# Design review: a minibinder against a Microbulbifer monooxygenase

The target was the antibiotic biosynthesis monooxygenase from Microbulbifer.

Target sequence: MNHNLFIIARISPKAEFFEQAKQAILSIVPNTLKEEGCLQFAVHEDGECLFLYEEWRSQEDLDKHYAMPYIAPIFEAYQEWLKEPVEINKLERLA

Starting binder sequence: EISFKDYKKDLKEVIKKAIKELDPDLKVNVPQMNISDKDGKESLYNVKVKDGKSILEELEKLLKELLVKSEKIAAFVLIEEDGNLYFFIEKIVQ

Modelled complex:
Amino acid sequence: MNHNLFIIARISPKAEFFEQAKQAILSIVPNTLKEEGCLQFAVHEDGECLFLYEEWRSQEDLDKHYAMPYIAPIFEAYQEWLKEPVEINKLERLA
Amino acid sequence: EISFKDYKKDLKEVIKKAIKELDPDLKVNVPQMNISDKDGKESLYNVKVKDGKSILEELEKLLKELLVKSEKIAAFVLIEEDGNLYFFIEKIVQ
């Protein structure tokens, strides 16, 4: 039974902020991948939205990620840059 | 003194007030991420207290009390780095 946490987060920036949002999210990837509880952190885009596929060892580790000093600027930017809330989809791996 | 009755207002303002009561000279910033999921909408808070190490023990005690006493707060994590405090608070909007 897999107890890891899998999520897909959909980030929907306003069109004028898409490139800034993309670069900001890309900038945290190296530090995120160094976190002990981060098993995967992959950034995708379709030209309008950014999609973060994430695997965490636990919810506690994801909560710790959200507490990191380098994440605070992302939370601040989201208030201005996003046209809608971040969509979080918690997933169960089938294959 | 922090009032849990005021908790139902803007949690961001409750956090700022609590930190100011512990040390009125500290600067606090509370960035917020709004999320949606299958259960609805909620807000996540990343809090920075510049030079806040001096209130670390008192703040941790307060957050633990809020976690136990409040249906509106699901979790917190507290990190100290370079004399600053960083903490995450997950709010339950239901």
């Amino acid at each position: 039974m897999n107890h890891n946490l899998f999520i897909i987060a959909r980030i929907s920036p306003k069109a004028e902020f898409f490139e800034q949002a993309k670069q900001a999210i890309l900038s945290i990837v190296p530090n995120t991948l160094k976190e002990e509880g981060c098993l995967q952190f992959a950034v995708h885009e379709d030209g309008e939205c950014l999609f973060l596929y994430e695997e965490w060892r636990s919810q506690e580790d994801l909560d710790k990620h959200y507490a990191m000093p380098y994440i605070a600027p992302i939370f601040e930017a989201y208030q201005e840059w996003l046209k809608e809330p971040v969509e979080i989809n918690k997933l169960e791996r089938l294959a | 003194e922090i009032s849990f009755k005021d908790y139902k207002k803007d949690l961001k303002e409750v956090i700022k007030k609590a930190i100011k009561e512990l040390d009125p000279d500290l600067k606090v910033n509370v960035p917020q991420m709004n999320i949606s999921d299958k259960d609805g909408k909620e807000s996540l808070y990343n809090v920075k207290v510049k030079d806040g190490k001096s209130i670390l023990e008192e703040l941790e005690k307060l957050l633990k009390e809020l976690l136990v006493k409040s249906e509106k707060i699901a979790a917190f994590v507290l990190i100290e780095e370079d004399g600053n405090l960083y903490f995450f608070i997950e709010k339950i909007v239901q």

Every structure and every effect on binding described here was predicted by computer, and none was measured.

## Mutant 1: Y86I

Y86I ranked worse than the starting design. Tyr86, on the binder's fourth strand, had rested against Pro69 in a target loop, and with isoleucine there the binder could not be placed reliably. Aromatic rings stack well on proline, and a shorter, branched side chain probably could not supply the same flat surface.

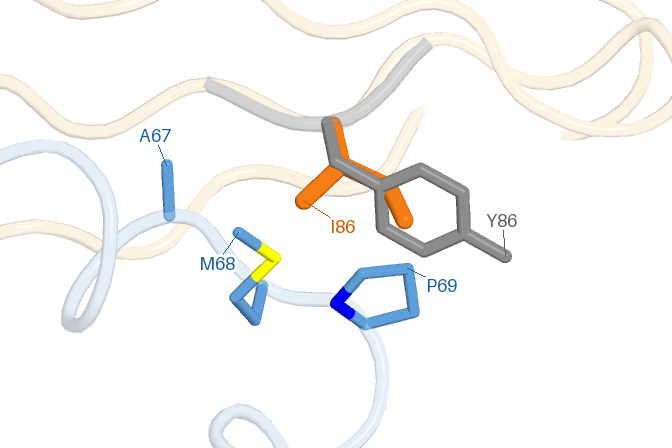
Y86I overlaid on the earlier pose, with the old side chain in gray, the new one in orange, and target Ala67, Met68 and Pro69 in blue. Only one of the repeated predictions is pictured each time, with dashes for its possible hydrogen bonds; the description keeps to bonds found in a majority of the models.

## Mutant 2: N46L

N46L was predicted to bind far more weakly than the start. On the binder's second strand, Asn46 had hydrogen-bonded to the backbone of target Tyr66 while lying against target Ala72 and Phe75. The mutant had no dependable binding mode. Leucine is similar in size but has no polar group, which suggested that the hydrogen bond mattered more than extra hydrophobic surface.

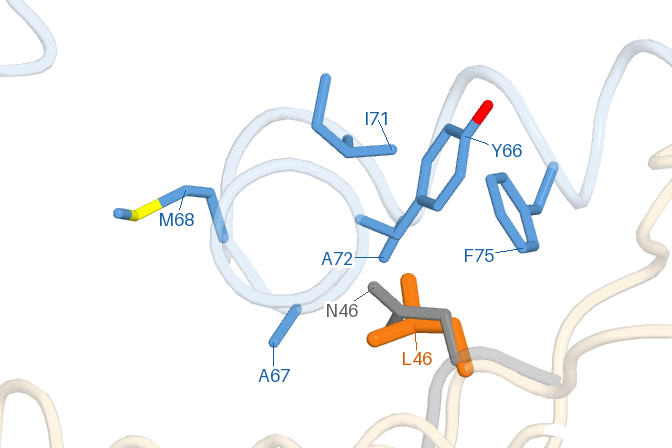
N46L overlaid on the earlier pose, near target Tyr66, Ala72 and Phe75.

## Mutant 3: N46Y

With N46Y, predicted affinity fell, and the start remained the running best. No reliable complex emerged to show where the ring went. Tyrosine can form hydrogen bonds, but its hydroxyl probably lay too far out to reproduce the link from binder Asn46 to the backbone of target Tyr66.

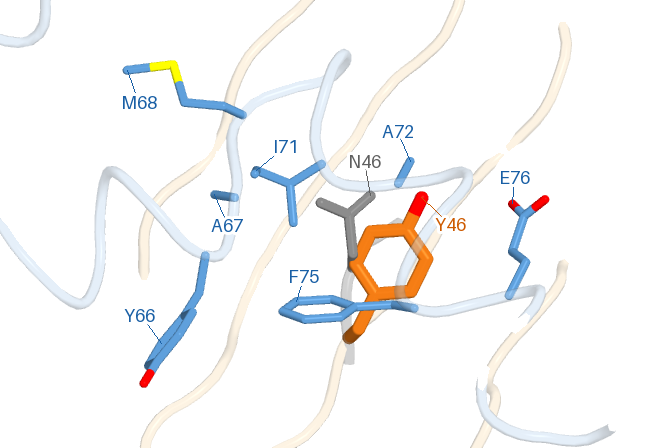
N46Y among target residues including Tyr66, Met68, Ala72 and Phe75.

## Mutant 4: P31W

P31W was predicted to boost binding and became the running best. Pro31, in a binder loop, had sat against Phe75 and Glu76 on a target helix. Tryptophan kept those contacts, reached target Gln79 and hydrogen-bonded to the backbone of target Phe75. Its broad ring and NH donor plausibly accounted for the gain.

Elsewhere, binder Val30 gained a backbone hydrogen bond to target Gln79, and binder Asn34 gained packing and a hydrogen bond with target Glu87. Binder Leu44 lost contact with target Tyr66.

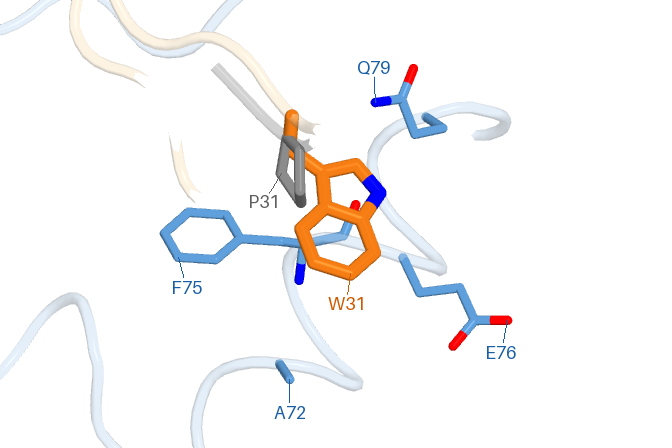
P31W beside target Phe75, Glu76 and Gln79, with the old binder overlaid on the new pose.

## Mutant 5: W31P/Q32V

W31P/Q32V ranked worse than the running best, so the binder kept Trp31. The restored proline still met target Phe75 and Glu76, but tryptophan's extra contacts disappeared, as did the new ones from binder Val30 and Asn34. Gln32, on the binder's first strand, had only grazed target Pro85 and Val86, and valine just brushed target Phe75 and Gln79. The lost contacts fitted the decline, although this pair could not apportion it between the mutations.

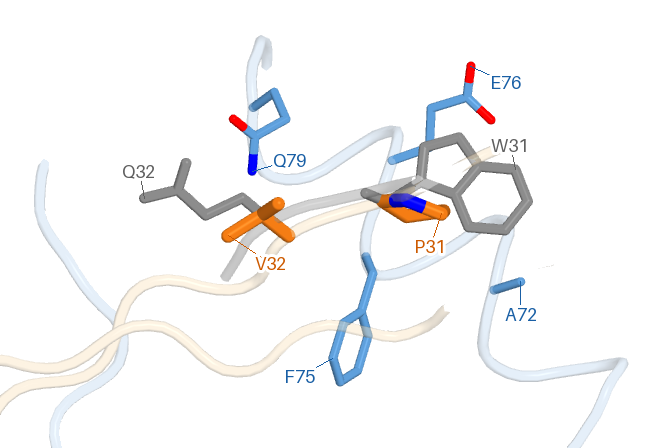
W31P/Q32V near target Phe75, Glu76 and Gln79, with the old binder overlaid on the new pose.

## Mutant 6: Q32V

Q32V alone, with binder Trp31 in place, ranked far worse. The binder's position became uncertain, which the marginal contact of its Gln32 with target Pro85 and Val86 did not explain. A branched, nonpolar residue may have disturbed the junction between the binder's loop and first strand.

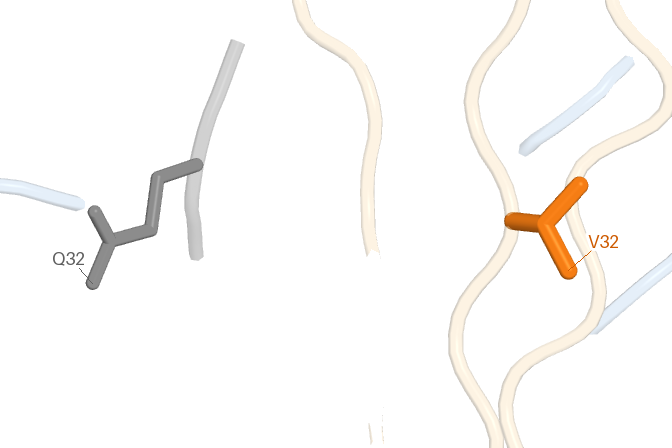
Q32V overlaid on the earlier pose, with no target residue close enough to draw.

## Mutant 7: W31P/S43E

Predicted affinity rose with W31P/S43E, and both mutations were carried forward. Binder Pro31 again lay against target Phe75 and Glu76, while position 43, on the binder's second strand, made no lasting target contact as serine or glutamate.

The binder shifted. Its Ile35 gained packing against target Val86, its Ser36 gained a backbone hydrogen bond with the same residue, and its Leu44 regained target Tyr66. Lost in exchange were the hydrogen bonds from binder Val30 to target Gln79 and from binder Asn34 to target Glu87, along with the contact of binder Met33 with target Ile88.

This design differed from the start only by S43E, so its advantage over the start belonged to the glutamate. The effect was presumably indirect.

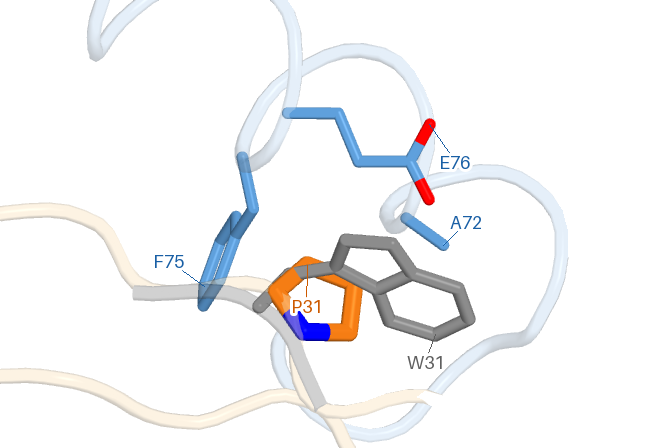
W31P beside target Ala72, Phe75 and Glu76, with the old binder overlaid on the new pose.

## Mutant 8: Q32V

On the new running best, Q32V was predicted to diminish binding sharply. Binder Gln32 had only skimmed target Phax75 and Gln79, yet its replacement left no trustworthy pose. Valine was thus unfavorable beside either tryptophan or proline, for a reason the contacts did not reveal.

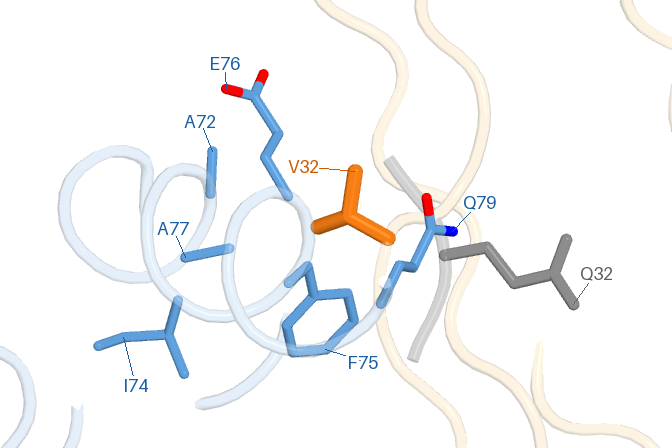
Q32V overlaid on the earlier pose, near target Phe75, Glu76 and Gln79.

## Mutant 9: N34I/N46Y

N34I/N46Y ranked far worse and gave no well-defined complex. Asn34, on the binder's first strand, had packed against target Pro85 and paired backbone to backbone with target Val86. Binder Asn46 had hydrogen-bonded to the backbone of target Tyr66 and Met68. N46Y had already ranked worse alone and was a likely contributor, but the share of N34I remained unknown.

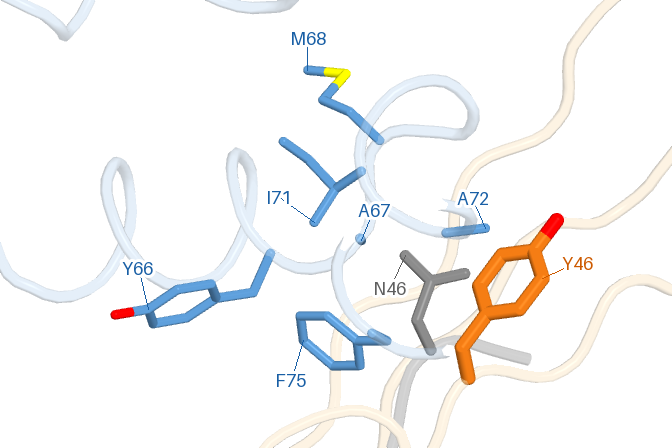
N46Y overlaid on the earlier pose, near target Tyr66, Met68, Ala72 and Phe75.

## Mutant 10: F88R

Predicted affinity fell steeply with F88R. Phe88, on the binder's fourth strand, had covered Asp63, Tyr66 and Ala67 on a target helix. Arginine formed a salt bridge with Asp63 but no longer touched Tyr66 or Ala67.

The binder also moved. Its Asn29 gained contacts with target Glu76 and Gln79, and its Met33 with target Ile88, but its Pro31 left target Glu76, and its Ile35 and Ser36 lost their links to target Val86. A charge pair was apparently a poor exchange for aromatic packing and fuller strand pairing.

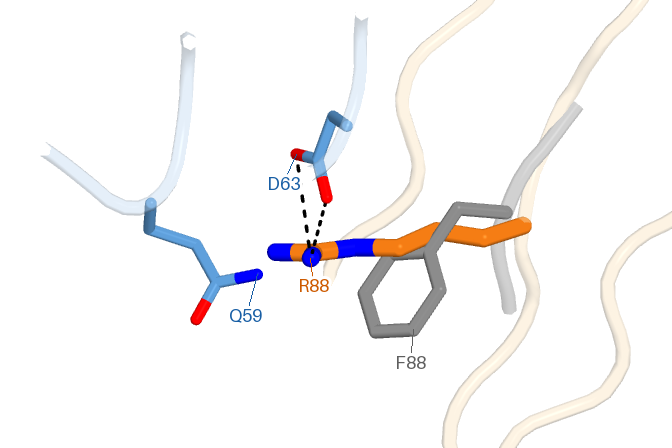
F88R beside target Gln59 and Asp63, with the old binder overlaid on the new pose.

## Mutant 11: K27T

K27T left predicted binding about the same and was not kept. Neither lysine nor threonine engaged the target consistently from this binder loop, which probably explained the tolerance. Binder Ile35 lost its contact with target Val86 at no evident cost.

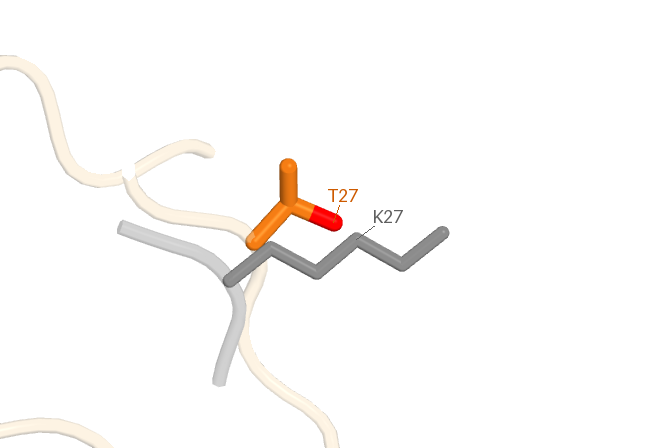
K27T, with no target residue near enough to appear.

## Mutant 12: Y86K

Y86K was predicted to bind far more weakly. It removed the binder ring that had rested on target Pro69, and the docking became unreliable. As with isoleucine, loss of the flat aromatic face was the likely cause, and a flexible, charged chain may have been an especially poor substitute.

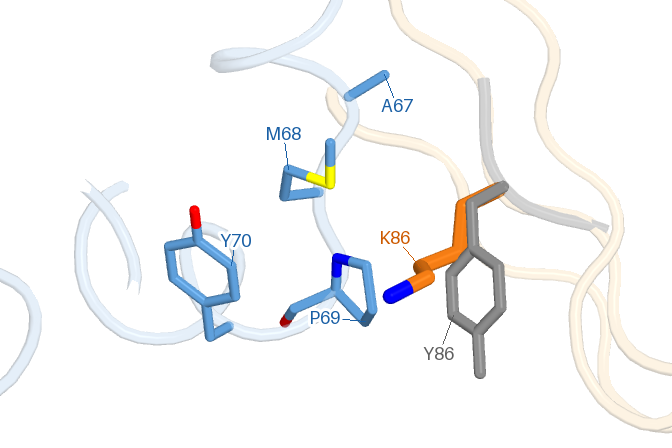
Y86K overlaid on the earlier pose, near target Met68, Pro69 and Tyr70.

## Mutant 13: K48T

K48T ranked better and joined S43E in the running best. Position 48, on the binder's second strand, had no persistent target contact before or after, so the contacts did not explain the gain. Threonine favors strands and may have steadied the one carrying binder Leu44 and Asn46, although removing a positive charge could also have mattered.

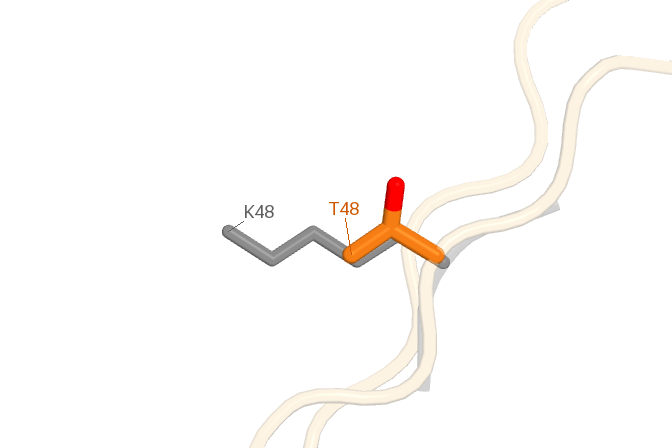
K48T, with no target residue within drawing distance.

## Mutant 14: Q32D/N34R

Q32D/N34R was predicted to diminish binding greatly. On the binder's first strand, Asp32 gained a backbone hydrogen bond to target Gln79, while Arg34 kept the backbone pairing with target Val86 but lost the packing against target Pro85.

Binder Pro31, Ile79 and Glu81 picked up contacts with target Gln79, Ala67 and Pro69, respectively. However, binder Pro31 left target Ala72, binder Leu44 left target Phe75, and binder Asn46 lost its bond to the backbone of target Met68. These losses seemed to outweigh the additions, though neither mutation could be singled out.

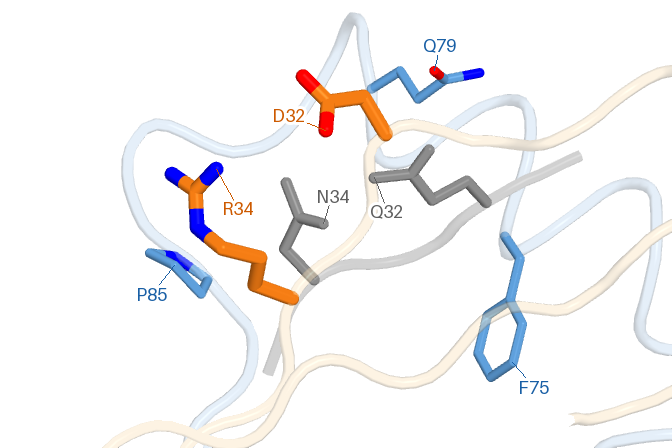
Q32D/N34R beside target Phe75, Gln79 and Pro85.

## Mutant 15: F87I

F87I ranked about level with the running best and was not adopted. Both side chains made only glancing contact with target Ala67, and binder Glu90 ceased to lie near the like charge of target Asp63 without evident benefit. Side chains alternate direction along a strand, so binder position 87 probably faced away from the surface that its neighbors Tyr86 and Phe88 presented to the target.

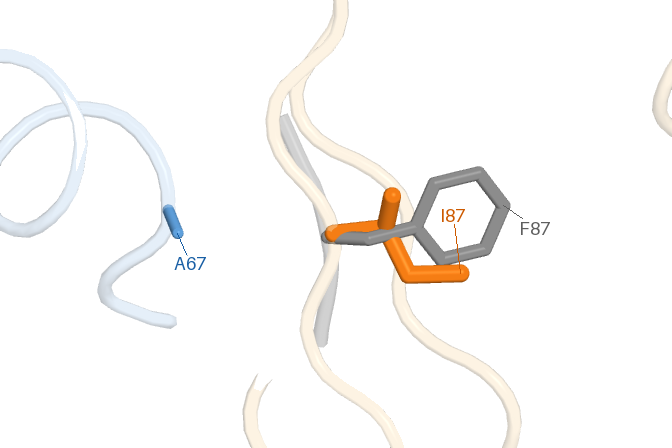
F87I beside target Ala67.

## Mutant 16: D37A/L44E

With D37A/L44E, predicted affinity fell a long way, and no convincing pose remained. Asp37, on the binder's first strand, had scarcely reached target Ile88, whereas Leu44, on its second, had nestled against target Tyr66 and Phe75. Placing a carboxylate against those rings was the more plausible cause, but neither mutation was tested alone.

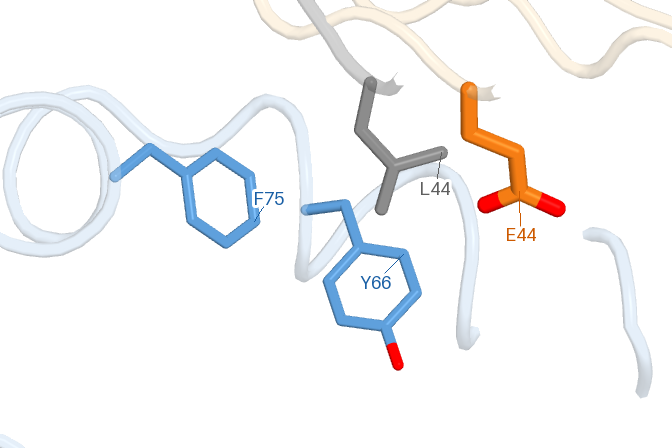
L44E beside target Tyr66 and Phe75.

## Mutant 17: Y45E

Y45E ranked far worse and left the binder's placement in doubt. Binder Tyr45 had made only faint contact with target Phe75, too little to explain the result. Lying between Leu44 and Asn46 on the binder's second strand, it may have supported the fold that positioned them.

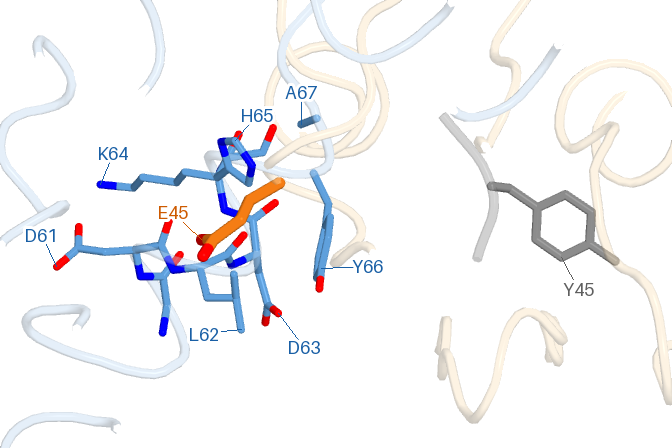
Y45E overlaid on the earlier pose, with the target stretch from Glu60 to Ala67.

## Mutant 18: N34L/Y45F

N34L/Y45F was predicted to bind far more weakly. Without a reliable complex, the fate of binder Asn34's contacts with target Pro85 and Val86 was unclear. The mutations removed an amide at binder position 34 and a hydroxyl at 45, and either polar group may have mattered. Every mutant replacing Asn34 ranked far worse, but each also carried another mutation.

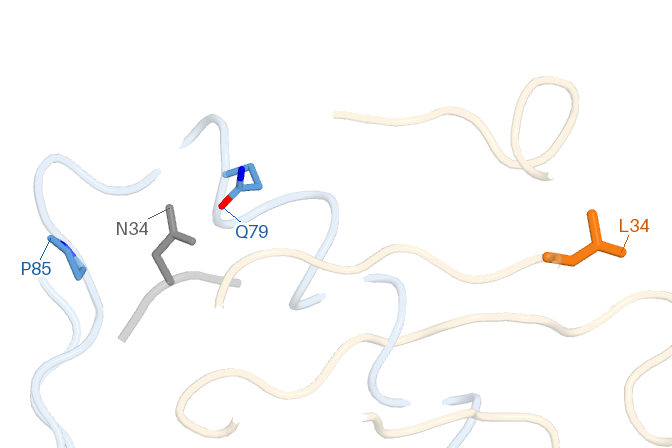
N34L overlaid on the earlier pose, near target Gln79 and Pro85.

## The S43E/K48T design

The overall best was mutant 13, which carried S43E/K48T and ranked far better than the start. Its interface was predicted with confidence, although neither mutated residue made steady contact with the target.

Final binder sequence: EISFKDYKKDLKEVIKKAIKELDPDLKVNVPQMNISDKDGKEELYNVTVKDGKSILEELEKLLKELLVKSEKIAAFVLIEEDGNLYFFIEKIVQ

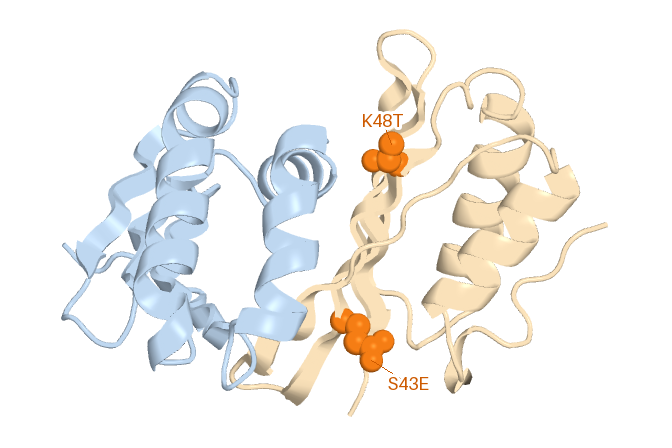
The whole final complex, with the target in pale blue, the binder in pale orange and the S43E/K48T side chains as orange spheres.

## What this target wants from a binder

The predictions favored a binder sheet that paired along its edge with a target strand and laid its face over the neighboring helices. At the edge, the backbones of binder Asn34 and Ser36 paired with the target strand at Val86 and Ile88, and binder Ile35 added hydrophobic packing.

On the face, they favored nonpolar binder residues around target Phe75, namely Pro31, Met33 and Leu44, with Leu44 also meeting target Tyr66. Binder position 46 was best served by a small amide able to reach the target backbone at Tyr66 and Met68. Aromatic rings were preferred at binder position 86, against target Pro69, and at 88, over target Asp63, Tyr66 and Ala67. Binder Val77 packed on that same helix, and binder Asn29 hydrogen-bonded to target Glu76. Away from the interface, the binder benefited from Glu43 and Thr48. Tryptophan at binder position 31 also helped, but was never combined with them.

The predictions disfavored leucine or tyrosine at binder position 46, loss of the ring at 86 or 88 even in return for a salt bridge, valine at 32 and glutamate at 45. On the weaker evidence of paired mutations, they also favored keeping binder Asn34 and leaving position 44 uncharged.